Researcher: The surface this nanobody covers is an arginine-rich patch of helices and neighbouring strands on a ParE-like toxin domain-containing protein from Acidobacteriota.

Target: MNRLRSFLTPGFRKLYGELPEHVQRQADEKYRLFRENPFHPPLEFQTKGKVWTVAIGRSYRAIARRIDDELHWVWTGSHEAYNSILKRFK

Starting nanobody: EVQLQASGGGLVQPGGSLRLSCAASGIISNIILMSWYRQAPGKQREVVATILRSGSTHYQDSVEGRFTISRDMAKNTVYLQMNSLKPEDTAVYFCNADILGDYIEEYWGQGTQVTVSS

The two are predicted to dock like this:
């Protein structure tokens, strides 16, 4: 069983709800690709320090902590905010 | 526990139509997406159509224009309208859903046989 299980933290759910509607639709589209293969290149699913990150379109990102085969999604927001937030997870 | 019940398969001549249904029951929270898959003898199971919670739809190239996925949100049911059926559409069809509880979990229904033969 190699499928990564996703847990959406309360903080992530709040931030997700604050995204523009079109970005929420992009995130749902990215989840469809992610369930097929997390490593599809458009997802840019990769480590940054101690966390895993994905792209949501050109201007947004999401951050997860990985524990074994579980991903705990903790943050999503603009790419501009993402650069600042990454320093907090290092 | 979530259960998916697929139905509507059968035997049909080439060019014919069938409509598959997949009803979700049990403790159902937020359904993120639902899909139809099919598996022909000796082949790998493949995704045929997907509908996202936004209403966006996606189709395998070989069925686009002939198949339509839709849903009834009040009944937690997804449908696959299959028109202009061809012998190569012969397969067992399965419905599938990803549902958000504490975790996102995948559920599979039992298969329904579709046979297109003259």

Numbering is sequential along each chain, not by antibody convention. How does the nanobody sit?

Modeller: Its CDR2 lies against the target helix bearing Asp28, Glu29 and Arg32. CDR3 follows the target strand from Arg5 to Leu8 and also reaches Arg35. All structures and binding effects here are computed, not measured.

Researcher: Hypothetically, would Ser56Gln+Glu106Ser make the nanobody worse or better at binding?

Modeller: Worse, by prediction. In CDR3, Glu106 forms salt bridges with the target's Arg3 and Arg35, whereas serine finds no lasting partner. In CDR2, position 56 loses its faint touch on target Glu29. Binder Asp98 also lets go of target Arg3, so neither substitution can be singled out.

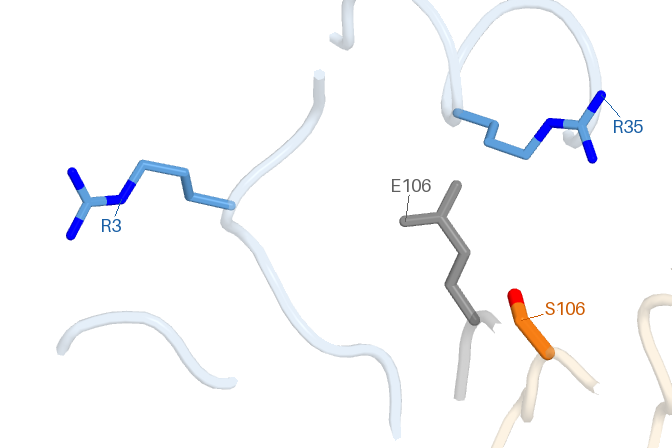
Glu106Ser beside target Arg3 and Arg35, with the old side chain gray, the new one orange and target residues blue. The close-ups each come from a single predicted structure, whose polar contacts are dashed; a bond that most other predictions lack is treated as absent in the text.

Researcher: Does Leu52Met+Ser56Gln disrupt the modelled association?

Modeller: Yes, severely. Leu52 in CDR2 rests against the target's Glu29 and Arg32, with Ser56 at the margin. The variant has no reliable placement, so there are no new contacts to interpret.

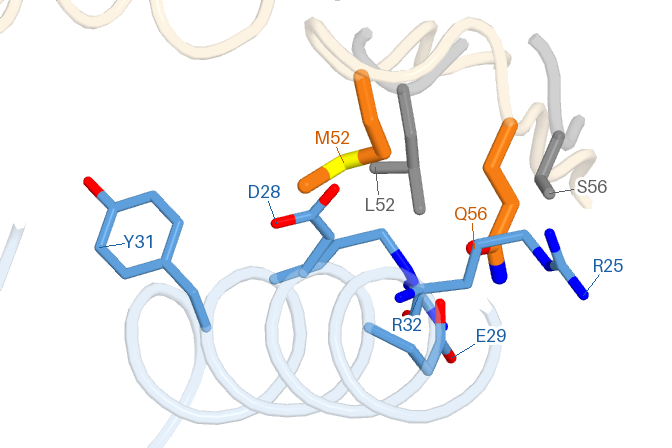
Leu52Met+Ser56Gln with target Asp28, Glu29 and Arg32.

Researcher: Is Leu52Met alone a predicted upgrade or downgrade?

Modeller: A downgrade, though milder than the pair. Methionine keeps leucine's partners and adds target Asp28, but CDR3 loses contacts with the target's Arg3, Ser6 and Phe7 while gaining Leu8. Reaching further evidently need not mean fitting better.

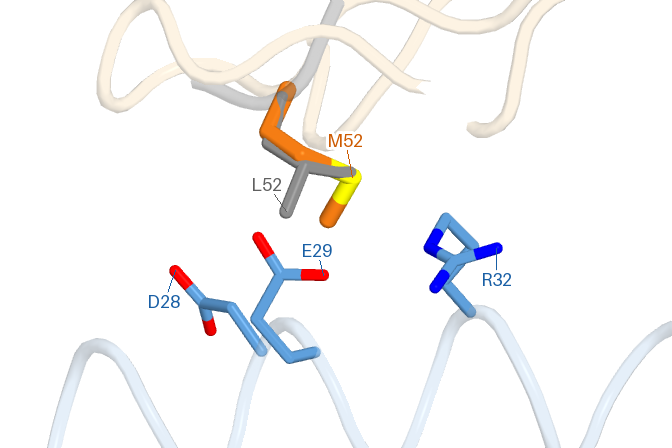
Leu52Met with target Asp28, Glu29 and Arg32.

Researcher: Would Asp102Leu+Ile104Ala be a stronger or weaker candidate?

Modeller: Far weaker, the predictions suggest, with no trustworthy binding position. In CDR3, Asp102 lies against target Phe7, while Ile104 pairs its backbone with target Ser6 and leans on Tyr31. Alanine may remove bulk that steadies this pairing, but either substitution could be responsible.

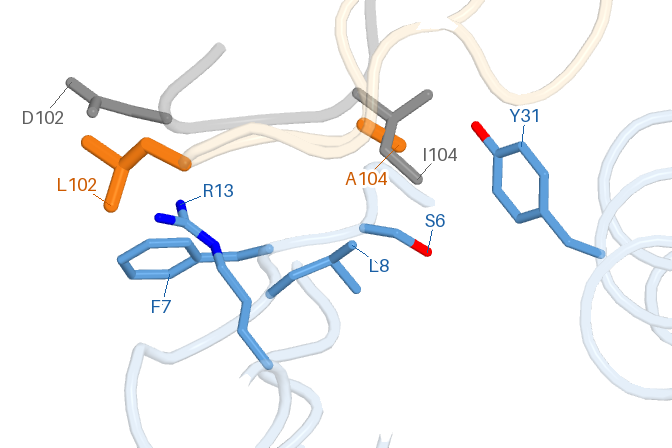
Asp102Leu+Ile104Ala with target Ser6, Phe7 and Tyr31.

Researcher: Would Ser56Gln+Leu100Ile make predicted binding worse or better?

Modeller: Better, and this becomes the working design. Gln56 only grazes target Glu29, as serine does. In CDR3, Ile100 keeps leucine's contact with target Leu8 but leaves Arg13. That Leu8 also gains a backbone hydrogen bond with binder Asp102 and packing from Ile104. Isoleucine's branching may help seat the loop, although this step does not isolate it.

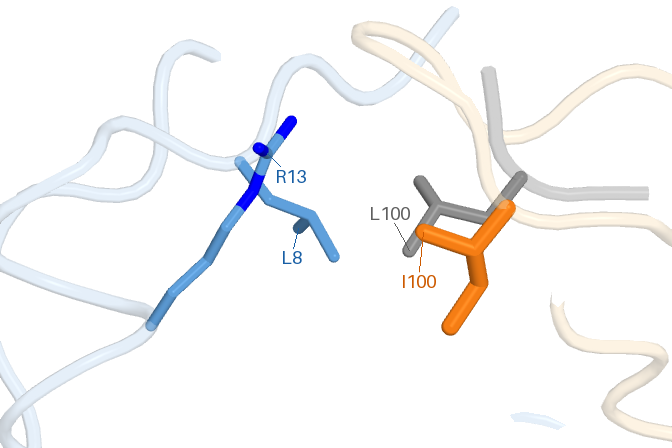
Leu100Ile with target Leu8 and Arg13.

Researcher: Does Arg53Lys+Glu106Asp disrupt the predicted association?

Modeller: Yes, badly. Arg53 in CDR2 forms a salt bridge with target Asp28 and a hydrogen bond with Tyr16, whereas lysine merely brushes Asp28. Asp106 retains glutamate's salt bridges. That points tentatively to position 53, where arginine's broad guanidinium group can span partners that lysine's amine cannot.

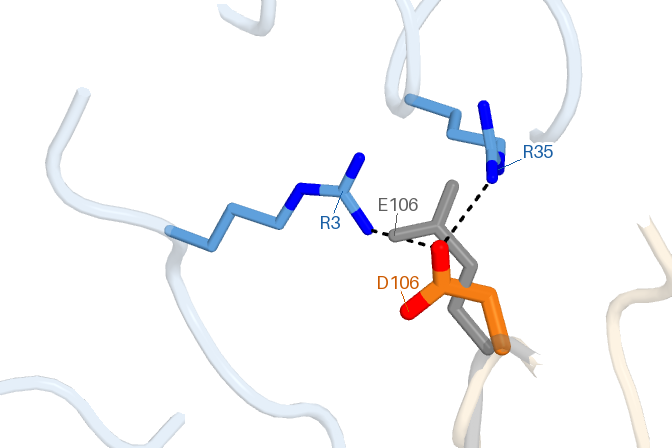
Glu106Asp with target Arg3 and Arg35.

Researcher: Is Thr50Asn+Asn96Ser an upgrade or a downgrade?

Modeller: A predicted upgrade, and both are carried forward. In CDR2, Asn50 settles against target Arg32, which threonine hardly reaches. At the base of CDR3, Ser96 gives up asparagine's hydrogen bond to target Arg35, and binder Glu106 now packs against that arginine. Closer packing may outweigh the lost bond, but the credit cannot be divided yet.

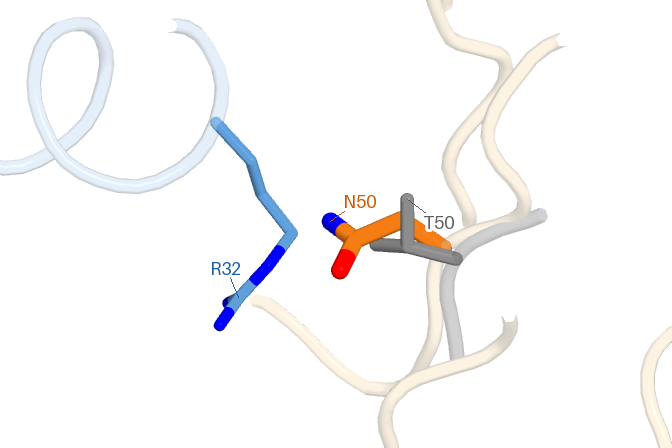
Thr50Asn with target Arg32.

Researcher: Would Gly101Leu make a stronger or weaker candidate?

Modeller: Weaker, as modelled, so glycine stays. Both residues hydrogen-bond through their backbone to target Arg13, leaving the result unexplained by contacts. This part of CDR3 may need a backbone shape that glycine adopts more easily.

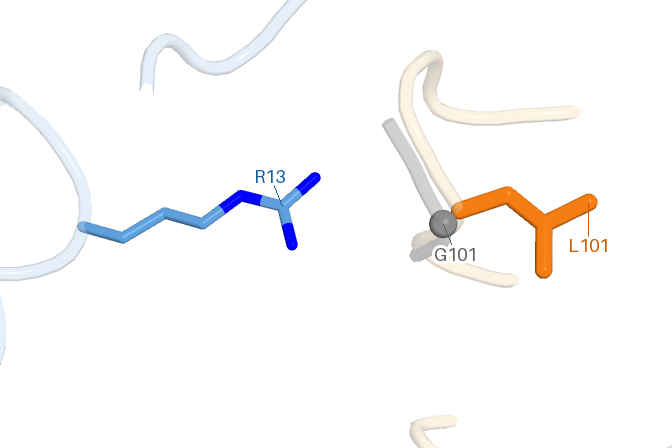
Gly101Leu with target Arg13.

Researcher: On the present working design, would Leu52Met make binding worse or better?

Modeller: Neither, by prediction, and leucine stays. Methionine keeps target Asp28 and trades Glu29 for Arg32, while binder His58 gains a hydrogen bond to that Glu29. The exchange seems even here, so methionine's cost appears to depend on the surrounding sequence.

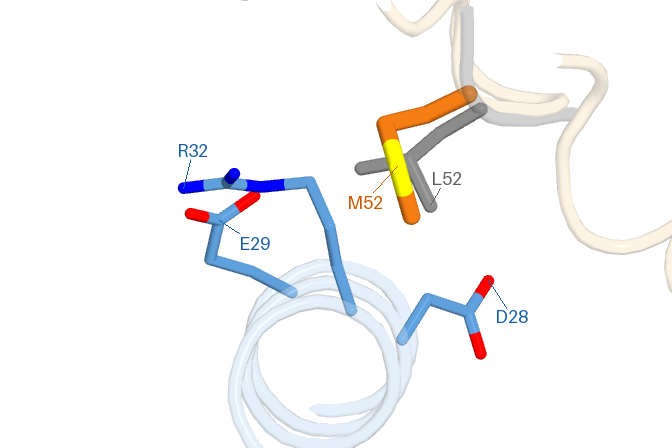
Leu52Met with target Asp28, Glu29 and Arg32.

Researcher: Does Leu52Met+Ser96Asn disrupt association?

Modeller: Yes, in the prediction. Met52 behaves as in the previous step. Asn96 restores its hydrogen bond to target Arg35, but binder Glu106 stops packing there. Since methionine alone is neutral, asparagine is the likely liability, perhaps because it crowds the arginine where serine leaves room.

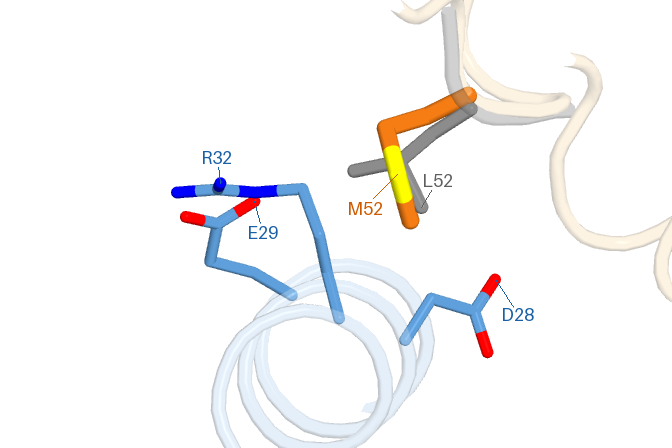
Leu52Met with target Asp28, Glu29 and Arg32.

Researcher: Is Glu106Asp by itself an upgrade or a downgrade?

Modeller: A computed downgrade. The shorter acid keeps the salt bridges to target Arg3 and Arg35 and adds packing on Arg3, so contacts do not explain it. The drop is smaller than with Arg53Lys included, which supports a role for Arg53, although the backgrounds differ.

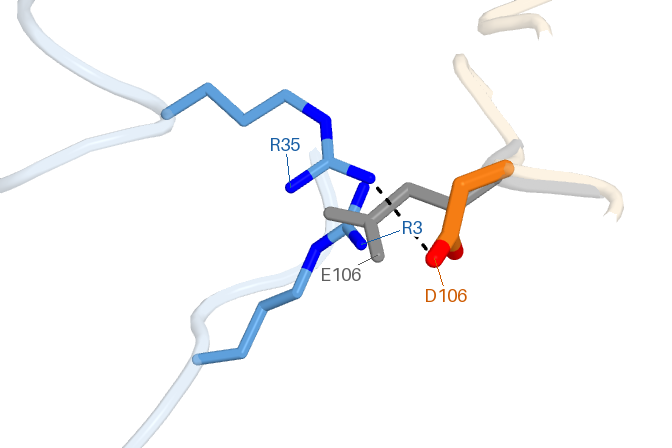
Glu106Asp with target Arg3 and Arg35.

Researcher: Would Ser54Glu+Tyr103Trp be a stronger or weaker candidate?

Modeller: Weaker, it seems from the model. In CDR2, Glu54 keeps serine's contact with target Arg25 but brings negative charge close to Asp28. In CDR3, Trp103 covers the same target residues as tyrosine, Arg5, Ser6, Phe7 and Glu70, but loses the hydrogen bond to Glu70. Repulsion, the missing hydroxyl or both could account for it.

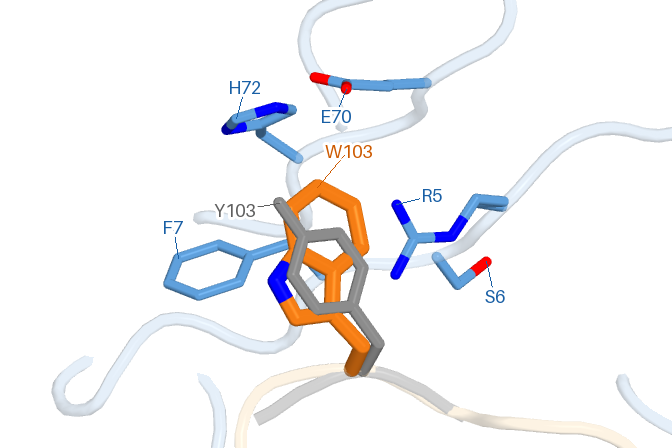
Tyr103Trp with target Arg5, Ser6, Phe7 and Glu70.

Researcher: Would Glu106Ser alone make binding worse or better?

Modeller: Better, by prediction, and it joins the working design. The salt bridges to target Arg3 and Arg35 give way to a hydrogen bond with Arg35, which serine does not make in the first step. The intervening substitutions, perhaps Ser96, may let that arginine meet the small hydroxyl. Exposed salt bridges can also be worth little, since charged groups must shed water to pair.

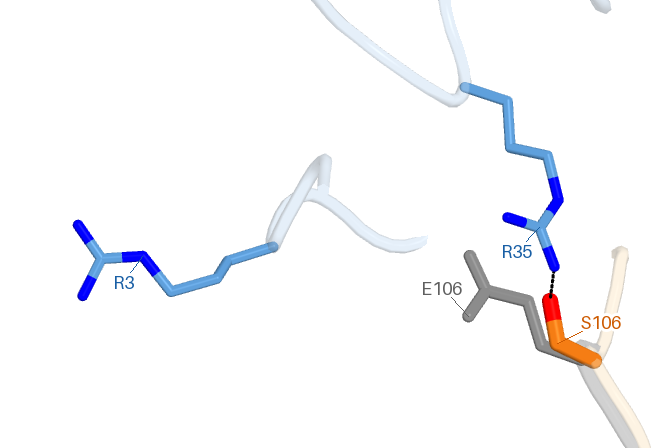
Glu106Ser with target Arg3 and Arg35.

Researcher: Does Gly101Trp+Asp102Trp disrupt association?

Modeller: Yes, drastically in the model, which finds no dependable arrangement. Both original CDR3 residues hydrogen-bond through their backbones to target Arg13, and Asp102 also pairs with target Leu8. Such large rings may not fit where the loop runs so close, though their separate effects are unknown.

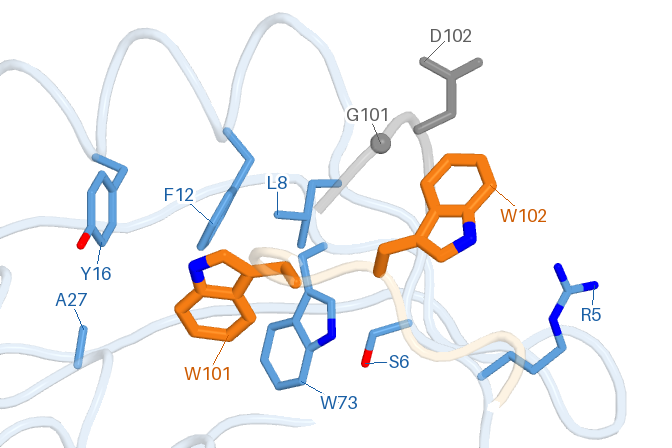
Gly101Trp+Asp102Trp laid onto the earlier design's pose, with target Arg5, Ser6, Leu8, Phe12 and Tyr16.

Researcher: Is Leu52Ala+Ser54Val an upgrade or a downgrade?

Modeller: A large predicted downgrade. Alanine loses leucine's packing on target Asp28 and Glu29, while Val54 still meets target Arg25. Binder Asp102 also loses its bond to target Arg13. A gap at position 52 is a plausible cause, but valine may contribute.

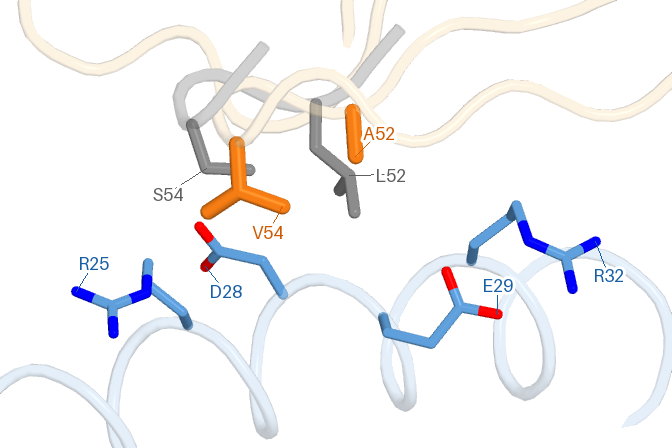
Leu52Ala+Ser54Val with target Arg25, Asp28, Glu29 and Arg32.

Researcher: Would Leu52Phe be a stronger or weaker candidate?

Modeller: Much weaker, as computed. The ring adds target Arg32 to leucine's partners, yet binder Ile32 loses target Asp28, and binder Asp102 again loses target Arg13. The rigid bulk may shift the whole nanobody against the helix.

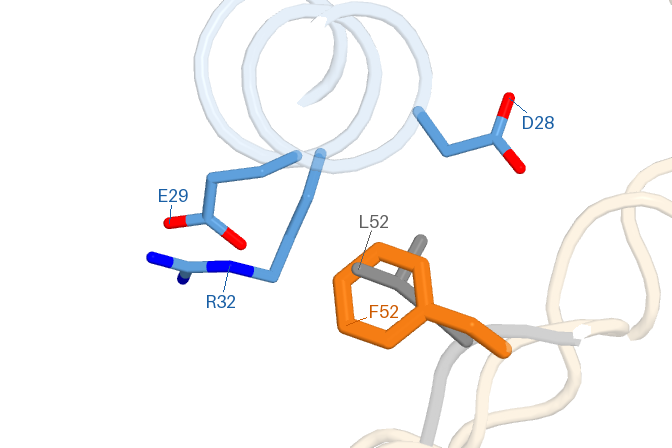
Leu52Phe with target Asp28, Glu29 and Arg32.

Researcher: Which design is best overall?

Modeller: The one carrying Thr50Asn+Ser56Gln+Asn96Ser+Leu100Ile+Glu106Ser. It is predicted to bind far better than the start, with a confidently modelled interface.

Final nanobody: EVQLQASGGGLVQPGGSLRLSCAASGIISNIILMSWYRQAPGKQREVVANILRSGQTHYQDSVEGRFTISRDMAKNTVYLQMNSLKPEDTAVYFCSADIIGDYIESYWGQGTQVTVSS

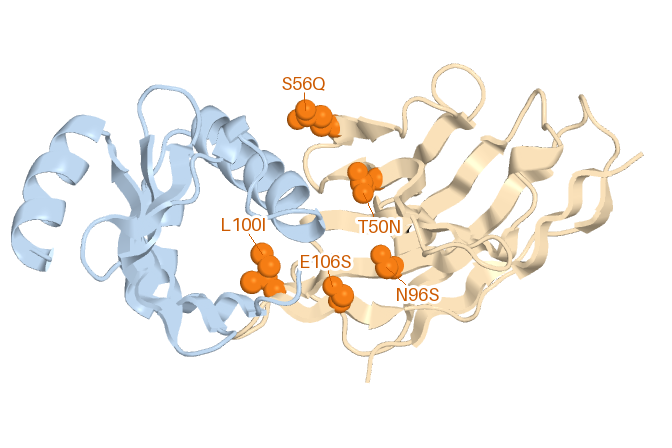
The final complex, with the target pale blue, the binder pale orange and side chains that differ from the start as orange spheres.

Researcher: What does this target want from a binder?

Modeller: Along the target's strand, the predictions favor a close-running CDR3: glycine at 101, Asp102 and Ile104 pairing backbones with target Leu8 and Ser6, and Tyr103 offering its hydroxyl to target Glu70. Ile100 is favored together with Gln56, though neither holds a steady contact in the final model.

On the helix, they favor a medium-sized aliphatic side chain at 52, preferably leucine, arginine at 53 facing target Asp28 and Tyr16, and Asn50 against target Arg32. Around target Arg35, binder Asp98 supplies the negative charge and Tyr37 a hydrogen bond, both untested by substitution, while small serines suit 96 and, in that setting, 106.

They disfavor bulk at 101 and an aromatic ring or aspartate at 52 and 106, respectively. From paired substitutions only, they also caution against large hydrophobic residues at 102, alanine at 52 or 104, lysine at 53, tryptophan at 103 and an acid at 54 near target Asp28. Across this surface, fit appears to matter more than added contacts or matching every arginine with an acid.